An antibody against a Deinococcus helix-hairpin-helix protein

The antibody covered a largely helical surface, where lysines lay beside nonpolar side chains, on a helix-hairpin-helix domain-containing protein from Deinococcus. Every structure and every effect on binding described here was computed, not measured.

The target sequence was: MPGRTMTRPGMPMMKLAVNIAPETQIAAVPGVGPKLAAAVVHARPFRNSADLIRRVKGIGPKNYVKLGLDRVFTS

The starting heavy (HC) and light (LC) variable domains, each numbered sequentially, were: VH: QVQLVQSGAEVKKPGASVKVSCKASGYISTSAFFHWVRQAPGQRLEWMGWILLSLGITRYSQKFQDRVTITRDTSTTTAYMELSSLRSEDTAVYYCALEGYDDSGHSNFIWGQGTMVTVSS VL: DIVMTQSPDSLAVSLGERATINCKSSQSLLDSNDGNNYLAWYQQKPGQPPNLLIYWGSNRASGVPDRFSGSGSGTDFTLTISSLQAEDVAVYYCHQDKSDYDTFGGGTKVEIK

A model of the two together, with the target as the first chain:
């Protein structure tokens, strides 16, 4: 993963229930911002991580991992 | 330190398939990407594709998408690349490379030793 | 697909002189969200896998000598070897991983003049 600050091992991670979290909380995830957060909200609900990756414009497998979304988003 | 160990050299005839394995030793995150990159003798590096270990999602180079299949076994942290309908121009060294992250947040490719595949009649 | 174009294809430089290698991408490699350019430079010697020199366009990888530097942003990137040494004879590749589809440049062979 070039270019992303990863969450540190052993640090508590903030979890967000991706299907119900407020858009402002999604946008506050480092690297996400308002445009991507809006895309997430527009495409929900999601069945799982693969569904989210497939359906959200601007999220692919690489930036899903690089942004730490695999550890932040819960369903 | 993670190390990648690839399966041994292969000699194949045109029309056959080859499957190369790449096993990671040591701890890796399941959010890791295994890449396959080949290099024909004296030629440039060619990216073939990757697999995301945790989800099994793949992406393939357009050049190879009709003939390459990348799979993984999460329990053994092993990736596989299978190339079908081999031709003489597929003679190359095939590298696996692991895209991993360190504590400072930058990633680096960790490369396997390469697997020579020779396609000849 | 993001196309990576390296120039020149080969370069002969006198020992101790500056070598300059260019890489141009067909799309911006700058990620506006994190501010990093997803461009790396690799050195490859015969019979060996590539070694990382530069990541994020300009960051020197651990153990890489100070004579190697990367610069540029967006679509235009440069690898500079400020004082070429004998052990720097190699092929150099730029690489992008901004997209889901990685691409390498065509390589630049650096030789001693």
């Amino acid at each position: 993963m070039p270019g992303r600050t990863m969450t540190r091992p052993g640090m508590p991670m903030m979890k967000l229930a991706v299907n119900i979290a407020p858009e402002t909380q999604i946008a506050a995830v480092p690297g996400v911002g308002p445009k991507l957060a809006a895309a997430v909200v527009h495409a929900r609900p999601f069945r799982n991580s693969a569904d989210l990756i497939r359906r959200v414009k601007g999220i692919g497998p690489k930036n899903y991992v690089k942004l730490g979304l695999d550890r932040v988003f819960t369903s | 330190q993670v190390q990648l160990v690839q399966s041994g050299a292969e000699v194949k005839k045109p029309g056959a398939s080859v499957k190369v394995s790449c096993k990671a030793s040591g701890y890796i995150s399941t959010s890791a990407f295994f890449h396959w990159v080949r290099q024909a003798p004296g030629q440039r590096l060619e990216w073939m594709g990757w697999i995301l270990l945790s989800l099994g999602i793949t992406r393939y180079s357009q050049k190879f998408q009709d003939r390459v299949t990348i799979t993984r076994d999460t329990s053994t942290t092993t990736a596989y690349m299978e190339l079908s309908s081999l031709r003489s121009e597929d003679t190359a060294v095939y590298y696996c490379a692991l895209e991993g992250y360190d504590d400072s947040g930058h990633s680096n490719f960790i490369w396997g030793q390469g697997t020579m595949v020779t396609v000849s009649s | 697909d993001i196309v990576m174009t390296q120039s020149p294809d080969s370069l002969a430089v006198s020992l101790g002189e500056r070598a300059t290698i260019n890489c141009k991408s067909s799309q911006s490699l700058l990620d506006s969200n994190d501010g990093n350019n997803y461009l790396a430079w690799y050195q490859q010697k015969p019979g060996q896998p590539p070694n990382l020199l530069i990541y994020w366009g300009s960051n020197r990888a651990s153990g890489v000598p100070d004579r190697f530097s990367g610069s540029g942003s967006g679509t235009d990137f440069t690898l500079t070897i400020s004082s070429l040494q004998a052990e720097d004879v190699a092929v150099y590749y730029c690489h992008q991983d901004k997209s889901d589809y990685d691409t390498f440049g065509g390589g630049t062979k650096v030789e001693i003049k």

The first candidate was LC N36S, in CDR-L1, where the asparagine grazed target G3. Predicted binding was essentially unchanged. The pose shifted and the serine found no steady partner, suggesting that the original contact mattered little.

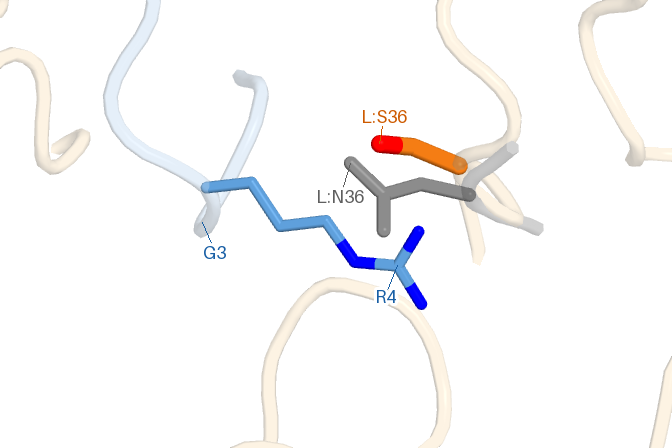
LC N36S is shown with target G3 and R4, with the old side chain gray, the new one orange and target residues blue. In every panel, a dashed line is a polar contact in that particular model; some don't hold up in repeat predictions, and the text doesn't count them.

LC D100L replaced a CDR-L3 aspartate that lightly touched target G60, P61 and K62. Predicted binding was weaker, and the edit was dropped. No reliable pose emerged, so the reason was uncertain, but a greasy leucine may have suited the lysine's surroundings less well than an acid.

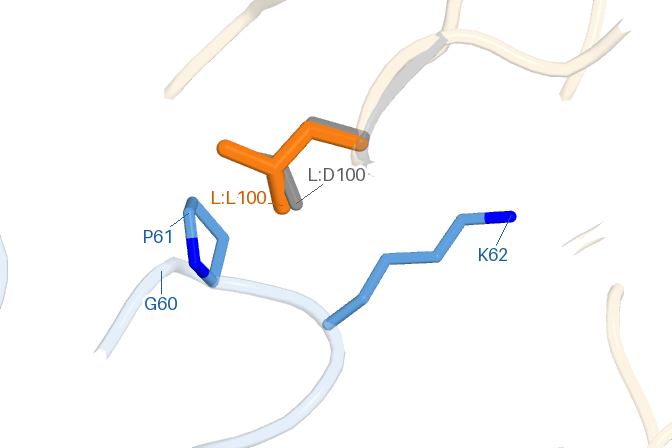
LC D100L, laid onto the earlier pose, is shown with target G60, P61 and K62.

LC D34E lengthened a CDR-L1 acid that brushed target G3 and R4. Predicted affinity stayed about level. The pose moved, and despite its longer reach the glutamate made no lasting contact.

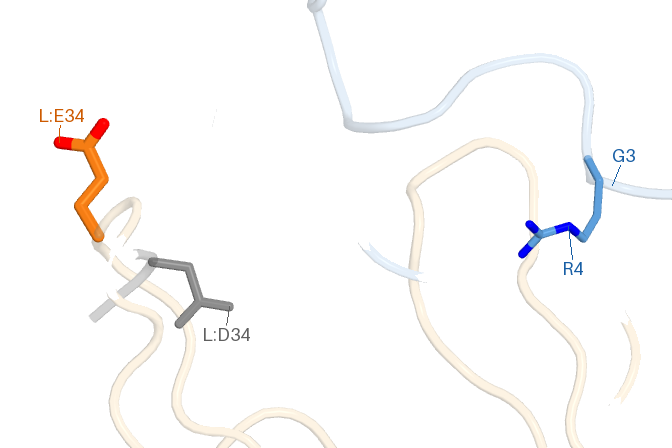
LC D34E is shown with target G3 and R4.

LC Y38D put an acid in place of a CDR-L1 tyrosine that lay against target K66. The predicted effect was neutral. In a shifted pose, the aspartate formed a salt bridge with K66, and LC N33 met target L67. Charge pairing may simply have compensated for the lost ring, and the tyrosine stayed.

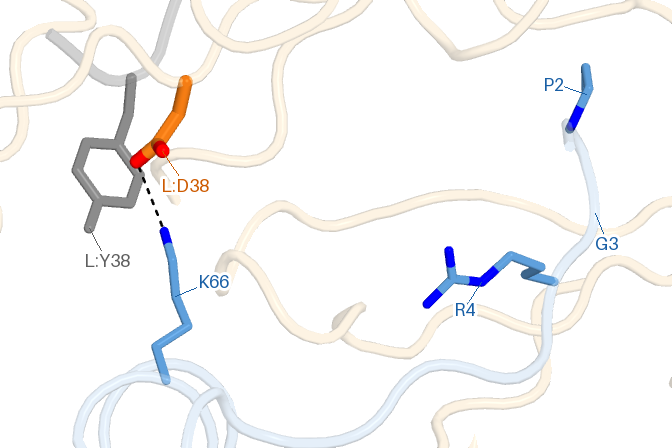
LC Y38D is shown with target P2, G3, R4 and K66.

HC G105W added a bulky ring to CDR-H3, where the glycine only just reached target T5. This candidate was predicted to bind about as tightly as the starting design. The tryptophan found nothing to settle on, the pose changed, and HC Y101 lost contact with target V65.

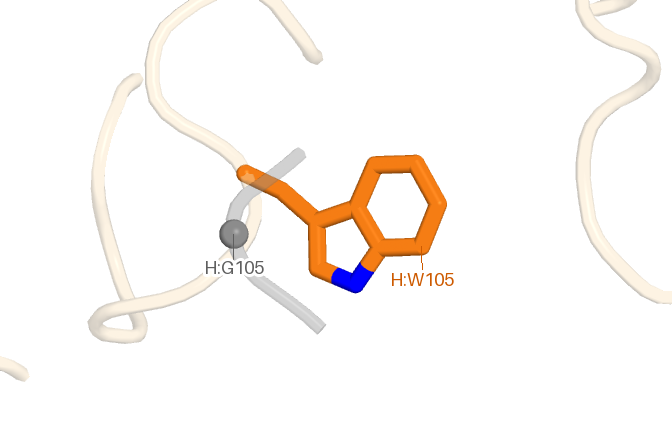
HC G105W is shown with the old binder laid onto the new pose and no target residue close enough to draw.

HC F33Y added a hydroxyl to a CDR-H1 ring nestled against target P61, K62 and V65. Predicted affinity was lower, and the starting design remained the running best. The variant could not be placed with confidence. Perhaps this snug site had no room or partner for a hydroxyl.

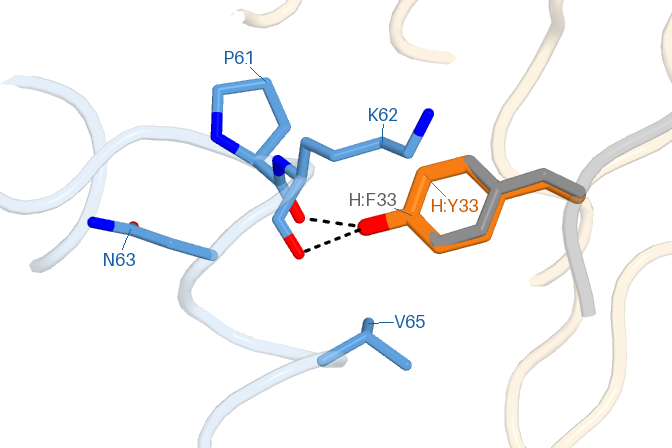
HC F33Y is shown with target P61, K62, N63 and V65.

HC S31R replaced a CDR-H1 serine that touched target V65 and hydrogen-bonded to target D70. Predicted binding was stronger, and this candidate became the running best. With the pose shifted, the arginine formed a salt bridge with D70, hydrogen-bonded to the V65 backbone, and lay along V65, D70 and target R71. These gains apparently outweighed the like charge of R71 nearby.

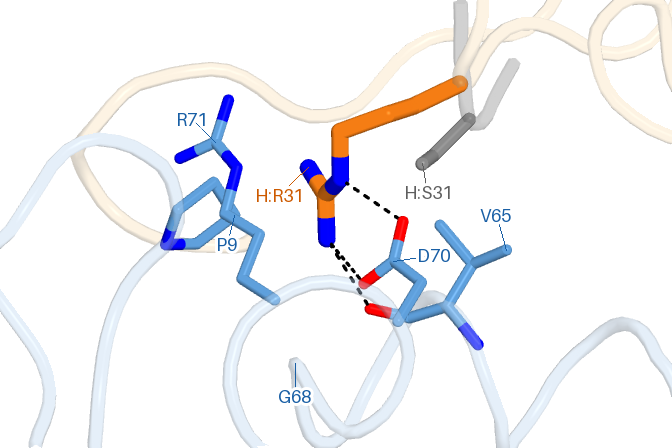
HC S31R is shown with target P9, V65, G68, D70 and R71.

LC G35A added a methyl group at a CDR-L1 position with no steady hold on the target. Predicted affinity hardly differed from that of the running best. The pose moved, but the alanine likewise found no partner.

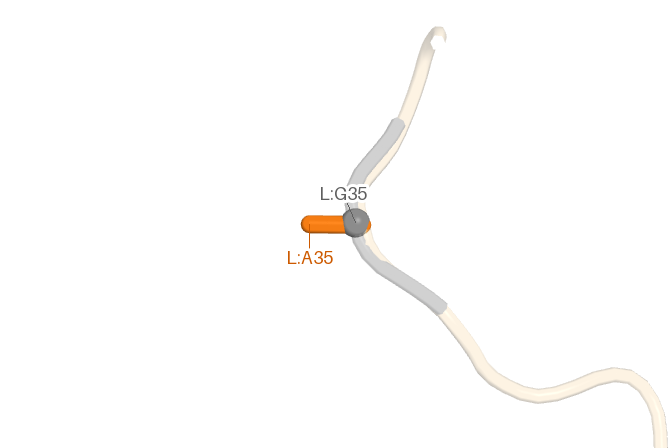
LC G35A is shown with the old binder laid onto the new pose and no target residue near enough to draw.

HC E99R reversed the charge of a CDR-H3 glutamate that formed a salt bridge with target K62. The candidate was predicted to bind more tightly and became the running best. The arginine itself made no steady target contact, but the pose shifted and LC S99 gained a backbone hydrogen bond to K62. The benefit may have come from that rearrangement, although the contacts did not fully explain it.

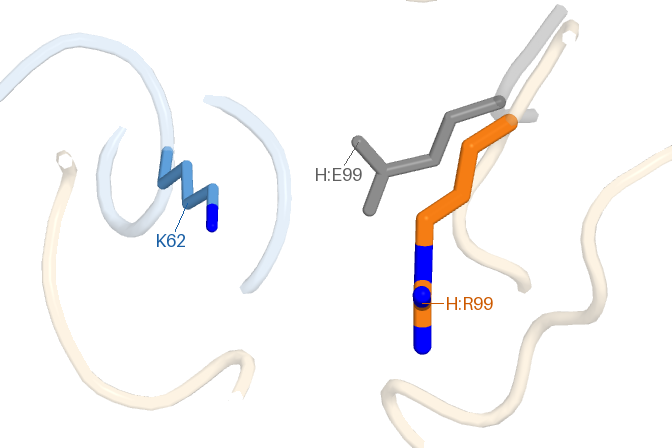
HC E99R is shown with target K62.

HC W50F shrank a CDR-H2 aromatic side chain that rested on target P61 and K62. The predicted effect was positive, and the edit joined HC S31R and E99R in the running best. Phenylalanine kept both partners, while LC D100 now pressed against P61. The smaller ring plausibly let CDR-L3 settle closer.

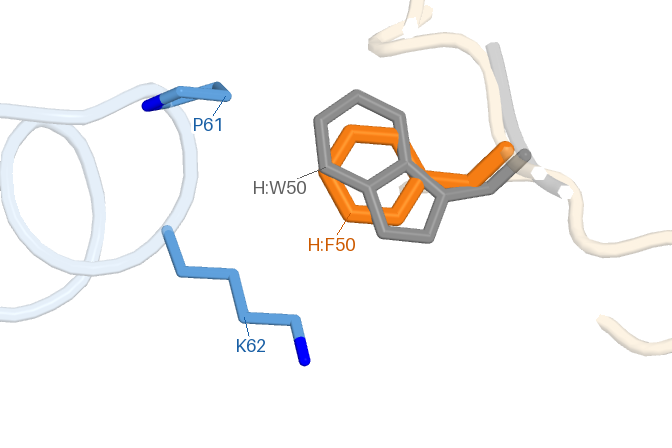
HC W50F is shown with target P61 and K62.

HC S104G removed a CDR-H3 side chain that had no stable contact with the target. Predicted binding held about steady. The glycine made no lasting contact either, so the serine's hydroxyl seemed dispensable.

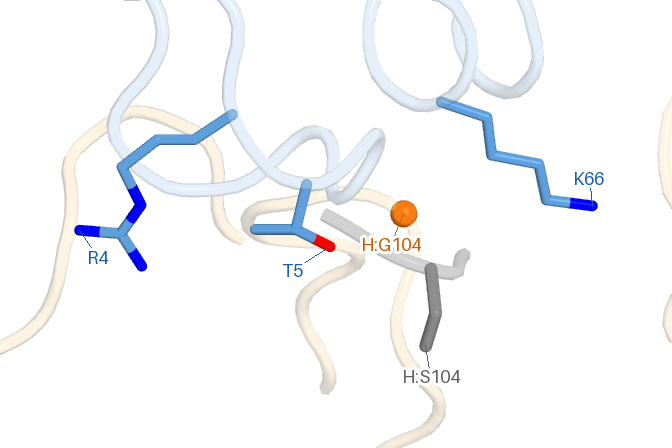
HC S104G is shown with target R4, T5 and K66.

LC D34Q neutralized the CDR-L1 aspartate, which in the running best had no steady partner. The predicted effect was negligible. The glutamine skimmed target P30 and G31, and HC Y101 and LC D97 gained packing against target K62, apparently without net benefit.

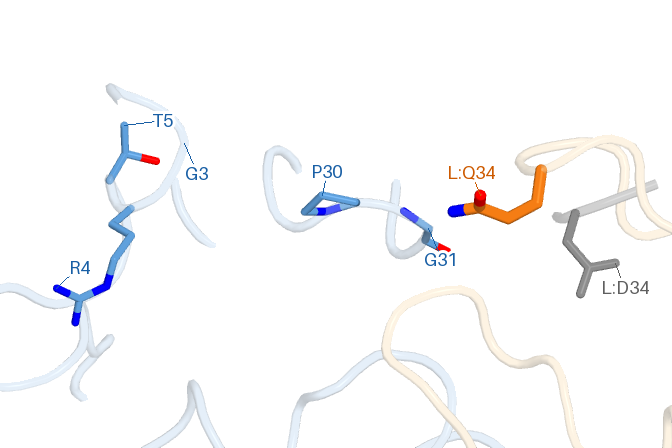
LC D34Q is shown with target G3, R4, T5, P30 and G31.

HC F33L exchanged the ring on target P61, K62 and V65 for a branched aliphatic side chain. This candidate was predicted to bind more weakly and was set aside. In an altered pose, leucine reached only K62, although HC L52 picked up P61 and HC Y101 picked up V65. Together with the tyrosine result, this suggested that the site favored a flat, wholly nonpolar ring.

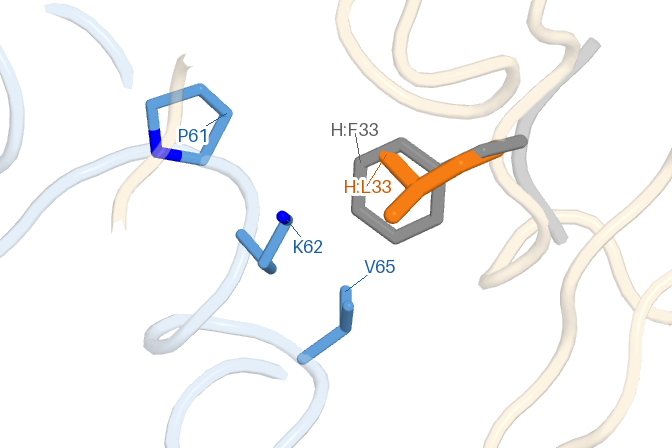
HC F33L is shown with target P61, K62 and V65.

LC N36Q extended a CDR-L1 asparagine that by then lacked any steady target contact. Predicted affinity was much the same. The glutamine stayed unengaged, as the serine had.

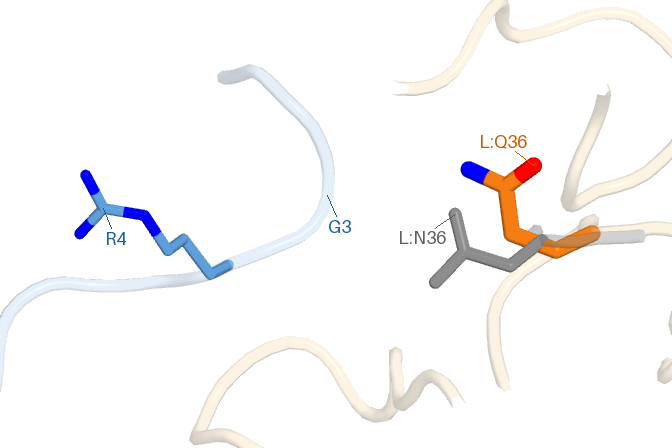
LC N36Q is shown with target G3 and R4.

LC D102E lengthened a CDR-L3 acid that formed a salt bridge with target K62. There was no appreciable change in predicted binding, and the edit was not kept. Glutamate preserved the bridge, suggesting that either length served, while HC Y101 gained contact with K62 and HC F50 lost it.

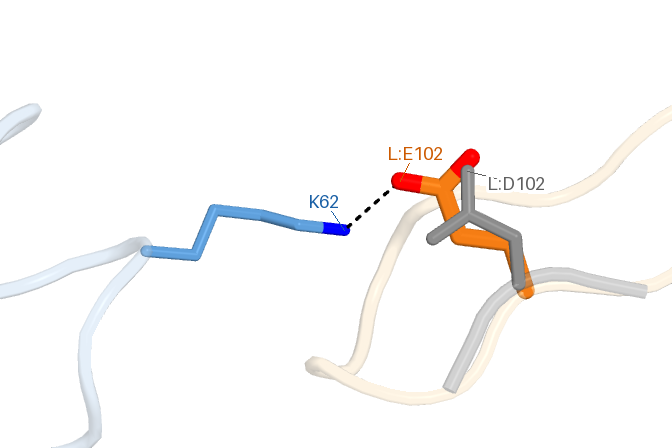
LC D102E is shown with target K62.

The overall best design carried HC S31R, W50F and E99R. Its modelled interface was confident, and its predicted binding was far stronger than that of the starting design.

Its sequences were: VH: QVQLVQSGAEVKKPGASVKVSCKASGYISTRAFFHWVRQAPGQRLEWMGFILLSLGITRYSQKFQDRVTITRDTSTTTAYMELSSLRSEDTAVYYCALRGYDDSGHSNFIWGQGTMVTVSS VL: DIVMTQSPDSLAVSLGERATINCKSSQSLLDSNDGNNYLAWYQQKPGQPPNLLIYWGSNRASGVPDRFSGSGSGTDFTLTISSLQAEDVAVYYCHQDKSDYDTFGGGTKVEIK

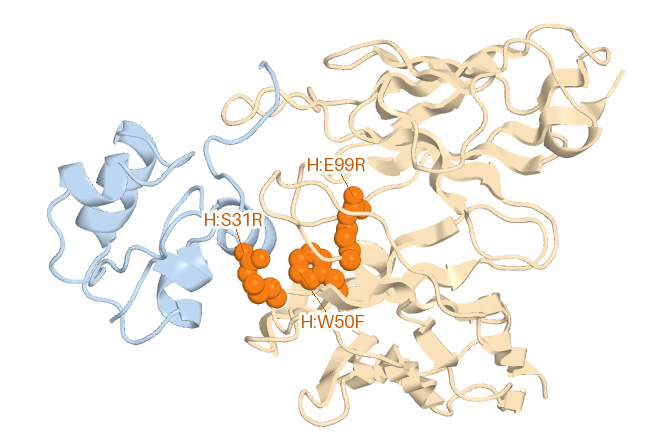
The whole final complex is shown with the target pale blue, the binder pale orange and the changed side chains as orange spheres.

The predictions favored a nonpolar core over target P61, V65 and the stem of K62, with phenylalanine at HC 33 and 50. HC L52 added cover on V65, while HC L55 and I57 extended the patch toward target S49, A50, I53 and Y64. HC Y101 and LC Y38 lay against target K66.

Around that core, the predictions favored well-placed charges: arginine at HC 31 for target D70, and an acid at HC 103, untested by edits, for target R71. Target K62 was held by the LC acids at 97, 100 and 102 and by a backbone hydrogen bond from LC S99. Yet HC 99 did better as arginine than as a bridging glutamate, so a salt bridge alone was no guarantee of predicted benefit.

Edits at LC 34 to 36 and HC 104 and 105, on the fringe of the interface, offered no predicted gain. The changes to avoid, by these predictions, were leucine in place of the acid at LC 100, and either adding a hydroxyl to the HC F33 ring or trading it for leucine.